Client: The target is a bacterial DUF397 domain-containing protein, possibly just one domain of it.
Target sequence: MADHKHNHSADEVKTATIAETDNFMIWTAEDGEGETTYNLELGNVTLHFFKEEWDEFLKLVRSIKK
The starting antibody Fv: VH: QVQLVQSGAEVKKPGSSVKVSCKASGGNISSYYISWVRQAPGQGLEWMGWINVKLGIRNYAQKFQGRVIITADESSNTAYMELNSLKSEDTAVYYCAKDDYKVIGGLYVYYGEGFDIWGQGTMVTVSS VL: DIVLTQTPLSLPVSLGDQASISCRSSQSHLLSNGNNYVHWYLQKPGQSPKLLIYKTSNRASGVPDRFSGSGSGTDFTLKISRVEAEDLGVYFCSQPGRIIRSTFGAGTKLELK

Here is the predicted structure of the unmutated complex.
Amino acid sequence: MADHKHNHSADEVKTATIAETDNFMIWTAEDGEGETTYNLELGNVTLHFFKEEWDEFLKLVRSIKK
Amino acid sequence: QVQLVQSGAEVKKPGSSVKVSCKASGGNISSYYISWVRQAPGQGLEWMGWINVKLGIRNYAQKFQGRVIITADESSNTAYMELNSLKSEDTAVYYCAKDDYKVIGGLYVYYGEGFDIWGQGTMVTVSS
Amino acid sequence: DIVLTQTPLSLPVSLGDQASISCRSSQSHLLSNGNNYVHWYLQKPGQSPKLLIYKTSNRASGVPDRFSGSGSGTDFTLKISRVEAEDLGVYFCSQPGRIIRSTFGAGTKLELK
């Protein structure tokens, strides 16, 4: 009887932590279309990437010379 | 200049749901994180969750996971918070509040500068 | 989750007094340079909270210079150099958490003696 107004299919929140260090982390979130955002938390700032920008960022990181 | 105007007070029975609206003027809701924060009588502030309309993403406080639904409608420039399975301890003033982000070089960047504009609050009373 | 501990919970003052409010964070992961921060809000009776200080020490638009914020690491302070009647109300500190969460302290009520 209670709550008969139905929780409509208002979206399940789909977030996941995929990497972290003591001060930094990367988490993903899916939007209502199933697209993934990649979110880089660098302490005081968060950068939000869609997949194309994220893949480009990863290419940059992988190119770091040792 | 930016204002957030919320829907009016509501009286609800236990077990029911409430949906509070938060309409922006002087700015586009798609430019903000909209958070919902509640305050029980005589108590402090309790963050419930946020939505970012442009990114299409949201996050909820663990306490409210499964009971809260935060949505937005760009065409009406309005955010909504729905809280289900109401209990007497959900009696509170519910606020919406905005935090900005910027677009820099094709990226969305959040600096976390706090909630600079708040709605006027919506009293929700849950009683039998 | 982060716990913010505000002290005192009630701060009786006379007009013209200096006031000092403390906020301590339980956050265990700190940047090596101590670059954590808090925001401060004032809620006057019957009103919504209003942003007073952001990122520890930056006054929001329209906030008088008698308000100042300081701190680093886990310890933060809000000071009012000369309390005026319009400053009475409840002060909340806030700190962002991971995945753009927010946590508030329990509040400090600044009130007349």
């Amino acid at each position: 009887m209670a709550d008969h107004k139905h929780n409509h299919s208002a979206d399940e929140v789909k977030t996941a932590t995929i990497a972290e260090t003591d001060n930094f982390m990367i988490w993903t979130a899916e939007d209502g279309e199933g697209e993934t955002t990649y979110n880089l938390e660098l302490g005081n700032v968060t950068l939000h990437f869609f997949k194309e920008e994220w893949d480009e960022f990863l290419k940059l990181v992988r190119s770091i010379k040792k | 200049q930016v204002q957030l105007v919320q829907s009016g007070a509501e009286v609800k029975k236990p077990g029911s749901s409430v949906k509070v609206s938060c309409k922006a003027s002087g700015g586009n809701i798609s430019s903000y994180y909209i958070s919902w924060v509640r305050q029980a009588p005589g108590q402090g502030l309790e963050w419930m969750g946020w939505i970012n309309v442009k990114l299409g993403i949201r996050n909820y406080a663990q306490k409210f996971q499964g009971r809260v639904i935060i949505t937005a409608d760009e065409s009406s420039n309005t955010a909504y918070m729905e809280l289900n399975s109401l209990k007497s301890e959900d009696t509170a003033v519910y606020y919406c509040a905005k935090d900005d982000y910027k677009v820099i070089g094709g990226l969305y960047v959040y600096y976390g500068e706090g909630f600079d504009i708040w709605g006027q609050g919506t009293m929700v009373t849950v009683s039998s | 989750d982060i716990v913010l501990t505000q002290t005192p919970l009630s701060l009786p003052v006379s007009l013209g007094d200096q006031a000092s409010i403390s906020c301590r964070s339980s956050q265990s992961h700190l940047l090596s340079n101590g670059n954590n921060y808090v925001h401060w809000y004032l809620q006057k009776p019957g009103q919504s909270p209003k942003l007073l200080i952001y990122k520890t020490s930056n006054r929001a638009s329209g906030v008088p210079d008698r308000f100042s914020g300081s701190g680093s690491g886990t310890d933060f302070t809000l000071k009012i150099s000369r309390v005026e009647a319009e400053d009475l109300g409840v002060y909340f500190c806030s700190q962002p958490g991971r995945i753009i969460r927010s946590t508030f302290g329990a509040g400090t009520k600044l009130e007349l003696k």
Where is the site?

Consultant: Mostly on the target's strands, including Trp27 and the stretch from Val45 to Phe49, plus nearby loops and helices. Numbering is sequential along each chain, not by an antibody scheme. Every structure and outcome here is computed, and none is measured.

Client: The first design combines heavy-chain Y33W/L55E/Y108H with light-chain K55R. What do the original residues touch?

Consultant: Heavy-chain Tyr33 hydrogen-bonds to target His48. Leu55 and Tyr108 pack against His48 and Phe50, and Tyr108 also pairs backbones with His48. Light-chain Lys55 only grazes target Asn44. The design ranks far worse, with no reliable pose. Disturbing three neighbors of His48 at once may be responsible, but no single mutation can be blamed.

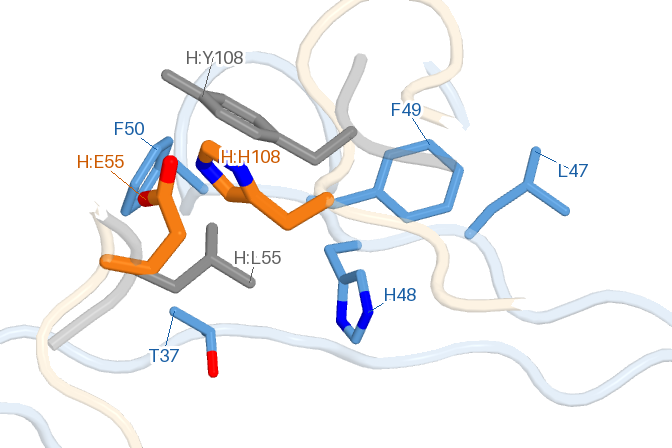
Heavy-chain Y108H/L55E overlaid on the earlier pose near target His48 and Phe50, with old side chains gray, new ones orange and target residues blue. Dashes in these pictures mark polar contacts in a single prediction; some don't hold up in repeat predictions, and the text doesn't count them.

Client: What about heavy-chain L55V alone, in CDR-H2?

Consultant: Leu55 lies against target His48 and Phe50. With valine, predicted binding is about the same, so the template stays. The shorter side chain keeps His48 but loses Phe50, while heavy-chain Ile57 picks up target Thr37, perhaps compensating.

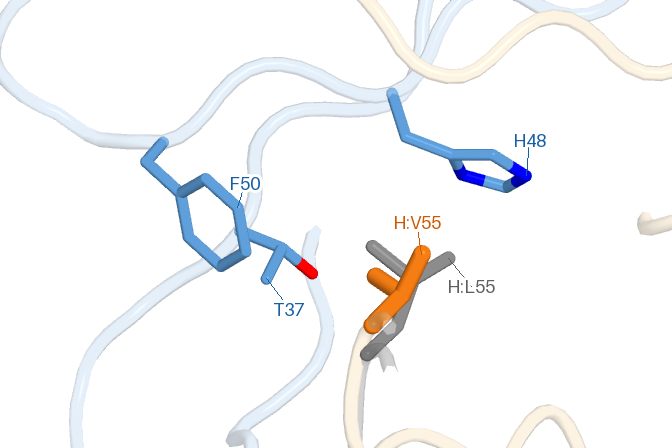
Heavy-chain L55V beside target Thr37, His48 and Phe50.

Client: And heavy-chain Y101F, in CDR-H3?

Consultant: Tyr101 has no steady contact with the target. Removing its hydroxyl is predicted to improve binding, and this becomes the template. Phenylalanine makes no steady contact either. Elsewhere, heavy-chain Tyr60 gains a hydrogen bond to target Asp11, and light-chain Leu30 loses its backbone bond to target Asn23. The effect may be indirect, through loop shape.

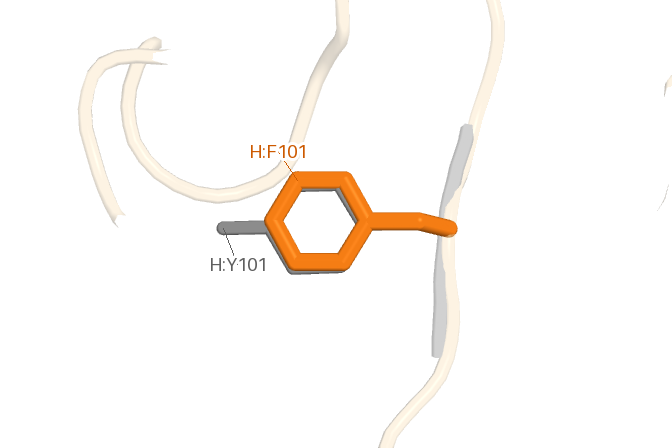
Heavy-chain Y101F, with no target residue close enough to draw.

Client: What does light-chain Y37V do?

Consultant: This CDR-L1 tyrosine rests on target Asn44. The design ranks level with the template and is not kept. Valine only brushes Asn44, suggesting that the ring's packing contributes little.

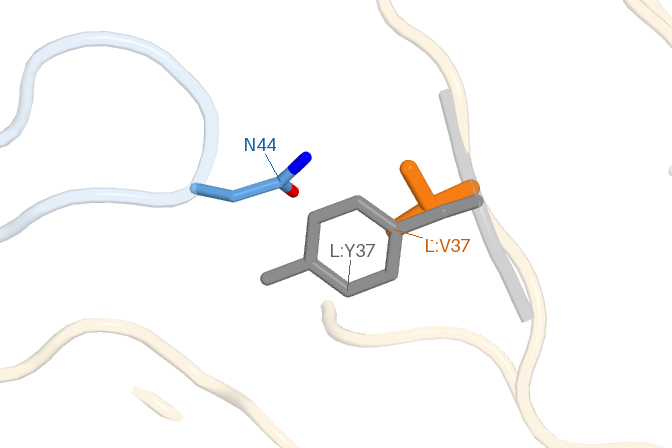
Light-chain Y37V next to target Asn44.

Client: How about light-chain I99K, in CDR-L3?

Consultant: Ile99 packs on target Met25 and Trp27, and its backbone hydrogen-bonds to Glu41. The lysine design is a better predicted binder and takes over as template. Lys99 gives up Met25, keeps Trp27 and the backbone bond, and adds hydrogen bonds to target Thr15 and Thr17. Heavy-chain Ile57 comes off Trp27. Lysine probably fits because its hydrocarbon stem covers the ring while its amine reaches the threonines.

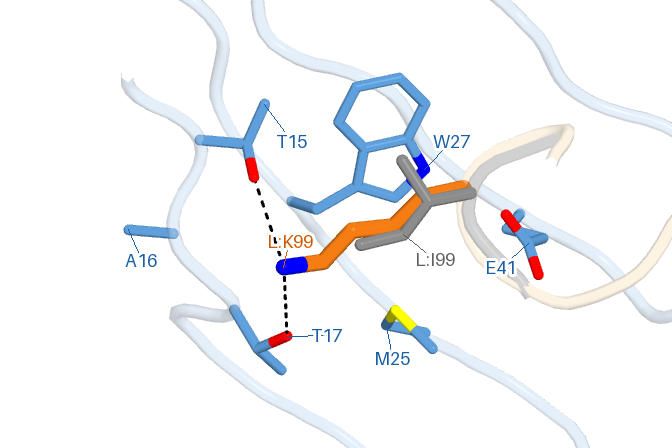
Light-chain I99K among target Thr15, Thr17, Met25, Trp27 and Glu41.

Client: What happens with heavy-chain Y110L?

Consultant: Tyr110, in CDR-H3, both pairs backbones with target Thr46 and packs against it. Leucine is predicted to impair binding, so the template stands. The backbone bond survives but the packing goes, which suggests that the flat ring supplies something a branched side chain cannot.

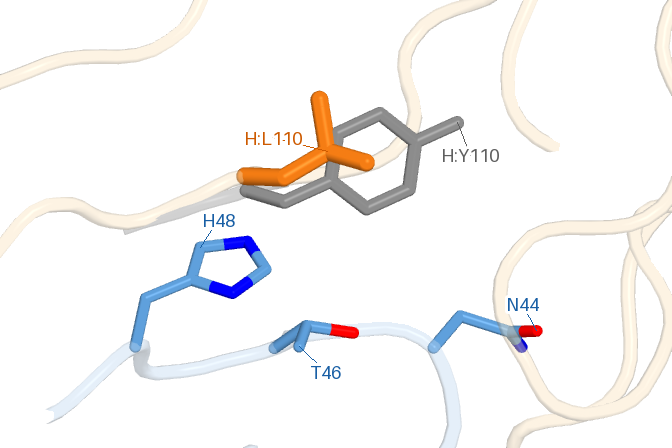
Heavy-chain Y110L near target Asn44, Thr46 and His48.

Client: And heavy-chain L55V on the present template?

Consultant: Leu55 still touches target His48 and Phe50. Again the ranking hardly moves, and leucine stays. Valine holds only His48. Heavy-chain Leu107 gains target Leu47, while the heavy-chain Arg58 salt bridge to Asp11 and the light-chain Lys99 bond to Thr15 disappear. Either hydrophobic residue seems adequate here.

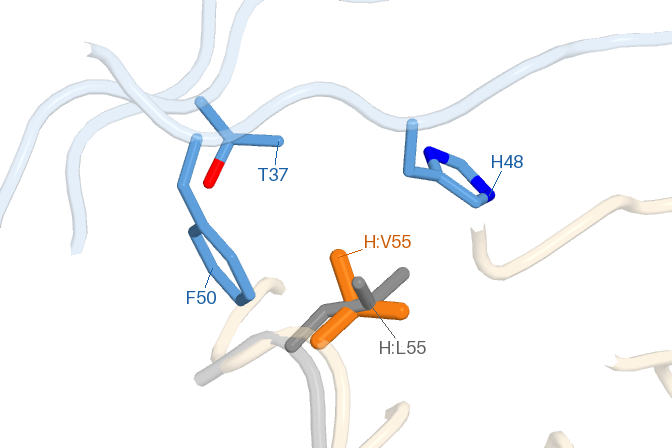
Heavy-chain L55V with target Thr37, His48 and Phe50.

Client: What about heavy-chain Y110R?

Consultant: That replaces the tyrosine lying on target Thr46. The result is a poorer predicted binder and is dropped. Like leucine, arginine keeps the backbone bond without the packing. Since greasy and charged replacements both fall short, the missing ring is the likelier cause.

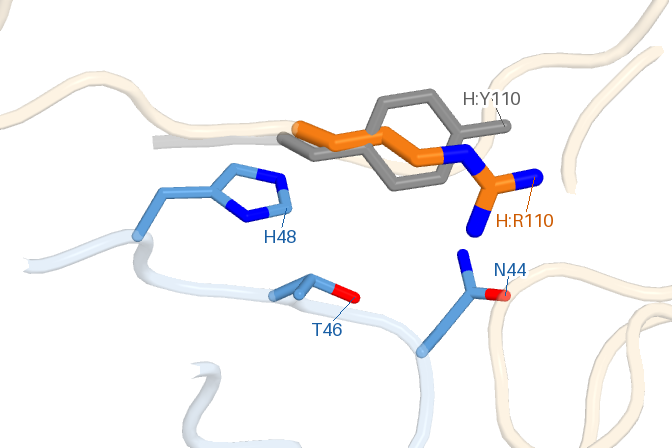
Heavy-chain Y110R near target Asn44, Thr46 and His48.

Client: How does heavy-chain Y111L fare together with light-chain Y37V/P96V/R101L?

Consultant: Heavy-chain Tyr111 packs on target Val45, and light-chain Tyr37 on Asn44. Pro96 and Arg101, in CDR-L3, have no steady target contacts. This design ranks better, and all four mutations enter the template. Leu111 and Val37 keep those partners, Val96 and Leu101 still lack steady contacts, and heavy-chain Leu107 gains target Leu47. CDR-H3 may settle more snugly on the hydrophobic strand, but credit cannot be assigned; Y37V alone was neutral earlier.

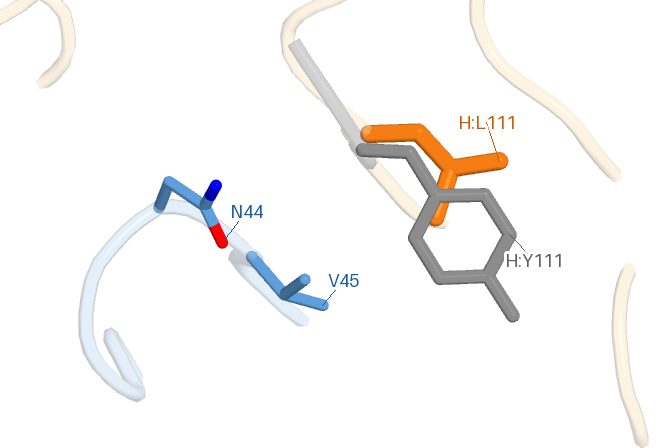
Heavy-chain Y111L beside target Asn44 and Val45.

Client: What about heavy-chain K102A?

Consultant: Lys102 is in CDR-H3, without a steady target partner. Predicted binding is essentially unchanged, as is the template. Alanine finds no partner either, so the charge appears dispensable. Heavy-chain Leu111 slips off target Val45 at no evident cost.

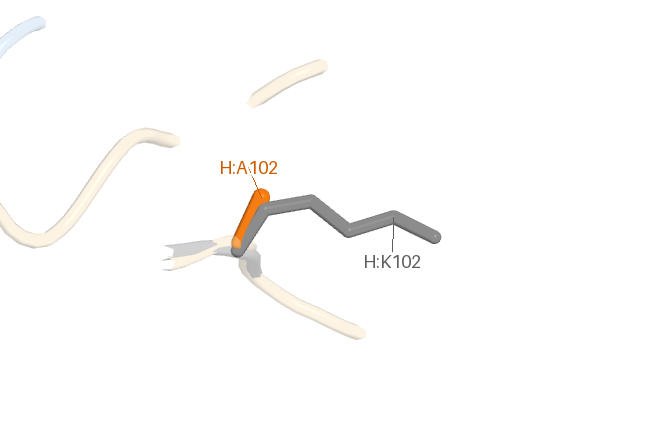
Heavy-chain K102A, with no target residue near enough to show.

Client: And heavy-chain N28S?

Consultant: Asn28, in CDR-H1, has no lasting contact with the target. The design ranks about equally and is not adopted. Serine makes none either, as might be expected for a small polar swap outside the interface.

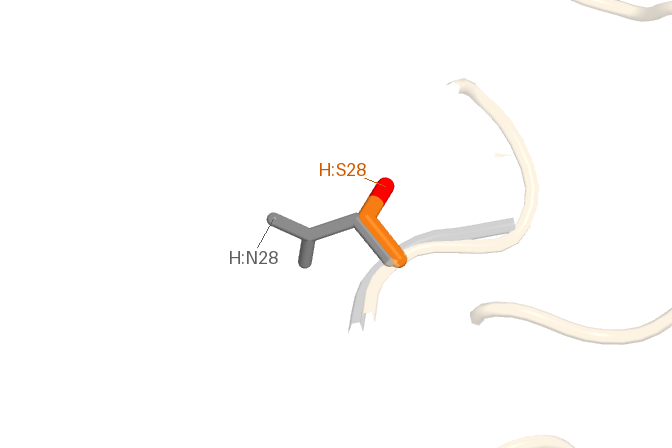
Heavy-chain N28S, with no target residue within drawing range.

Client: What does heavy-chain V109D do?

Consultant: Val109 lies in CDR-H3, lightly touching target Val45 through His48. Aspartate gives a far poorer predicted binder and is discarded. It packs on target Leu47, but heavy-chain Leu107 loses Leu47 and Leu111 loses Val45. A carboxylate is probably costly to bury on this hydrophobic patch and may unsettle the backbone pairing on either side. Light contact need not mean a tolerant position.

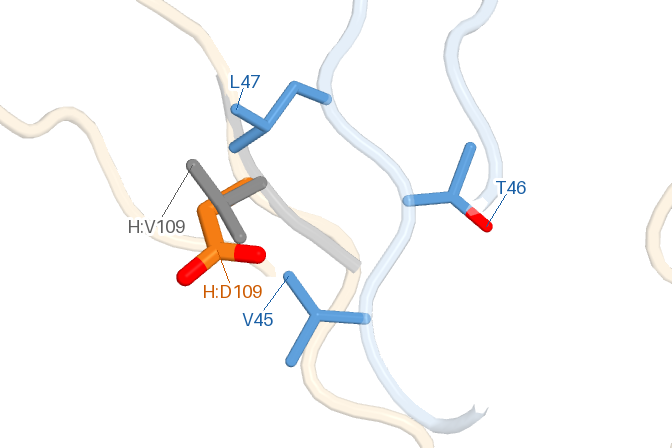
Heavy-chain V109D against target Val45, Thr46 and Leu47.

Client: How about light-chain N35H?

Consultant: In this template, Asn35 of CDR-L1 just skims target Asn44. The mutation makes no appreciable difference to predicted binding and is left out. Histidine touches Asn44 just as lightly, so the ring apparently finds nothing more to hold.

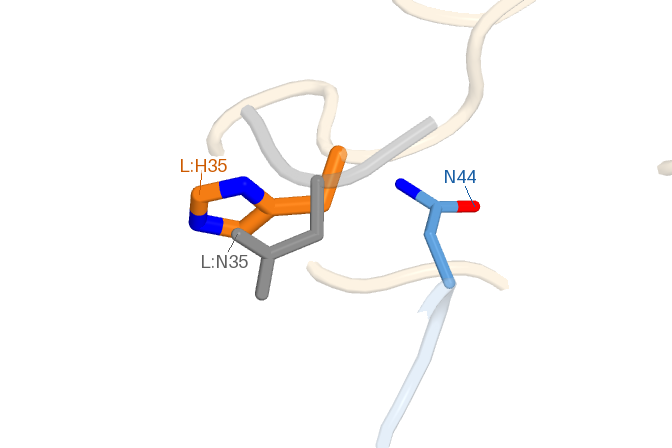
Light-chain N35H near target Asn44.

Client: And heavy-chain Y33P/L55E/L111K with light-chain L30S?

Consultant: Heavy-chain Tyr33 hydrogen-bonds to target His48, Leu55 packs on His48 and Phe50, and Leu111 on Val45. Light-chain Leu30 scarcely reaches target Asp22. The combination is predicted to impair binding severely and is not kept. No dependable pose emerges. Charges at two hydrophobic contacts, or proline in CDR-H1, could explain it. Both designs that lose their pose alter Tyr33 and carry L55E, but neither change is tested alone.

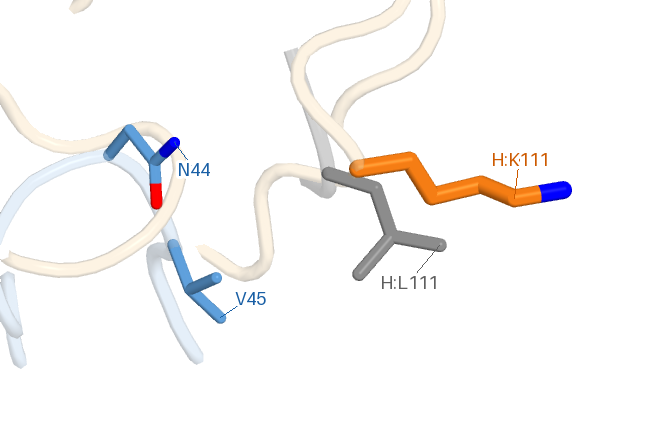
Heavy-chain L111K overlaid on the earlier pose beside target Asn44 and Val45.

Client: What about light-chain I100E?

Consultant: Ile100, in CDR-L3, packs on target Trp27 and Thr46. Glutamate ranks worse, leaving the template in place. It keeps Trp27 and gains a hydrogen bond to target His48, but loses Thr46. The new bond probably does not repay the lost packing and the cost of stripping water from a charge.

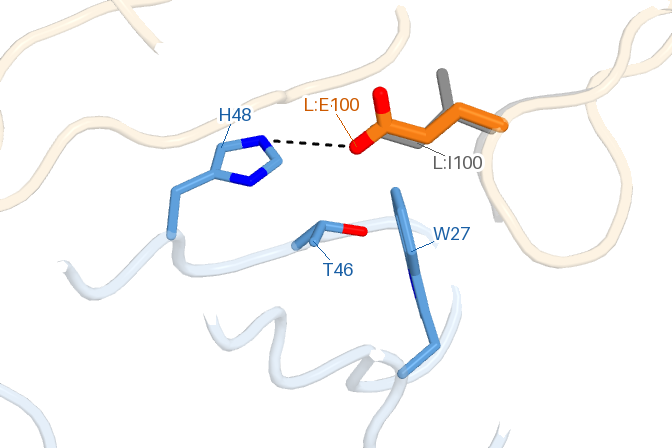
Light-chain I100E among target Trp27, Thr46 and His48.

Client: Which design is best overall?

Consultant: The one carrying heavy-chain Y101F/Y111L and light-chain Y37V/P96V/I99K/R101L. It ranks far better than the start, with a confidently predicted interface.
Its sequence: VH: QVQLVQSGAEVKKPGSSVKVSCKASGGNISSYYISWVRQAPGQGLEWMGWINVKLGIRNYAQKFQGRVIITADESSNTAYMELNSLKSEDTAVYYCAKDDFKVIGGLYVYLGEGFDIWGQGTMVTVSS VL: DIVLTQTPLSLPVSLGDQASISCRSSQSHLLSNGNNVVHWYLQKPGQSPKLLIYKTSNRASGVPDRFSGSGSGTDFTLKISRVEAEDLGVYFCSQVGRKILSTFGAGTKLELK

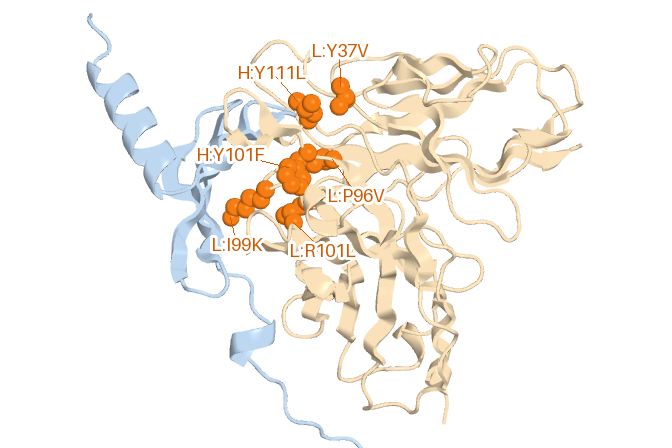
The final complex, with the target pale blue, the binder pale orange and side chains that differ from the start as orange spheres.

Client: What does this target want from a binder?

Consultant: The predictions favor a CDR-H3 that pairs backbones with target Thr46 and His48 through heavy-chain Tyr110 and Tyr108. They favor tyrosine over leucine or arginine at 110, and hydrophobic side chains at 107, 109 and 111 along target Val45, Leu47 and Phe49. Around His48, the best model retains heavy-chain Tyr33, and leucine or valine serves at 55. Phenylalanine is preferred at heavy-chain 101, though it makes no steady contact.

Target Trp27 is covered by heavy-chain Trp50 and light-chain Lys99 and Ile100. Charge appears to suit places with polar partners: light-chain Lys99 reaches target Thr15, and Arg98 forms a salt bridge with Glu20. The predictions argue against acids at heavy-chain 109 or light-chain 100, and against changing several neighbors of His48 together.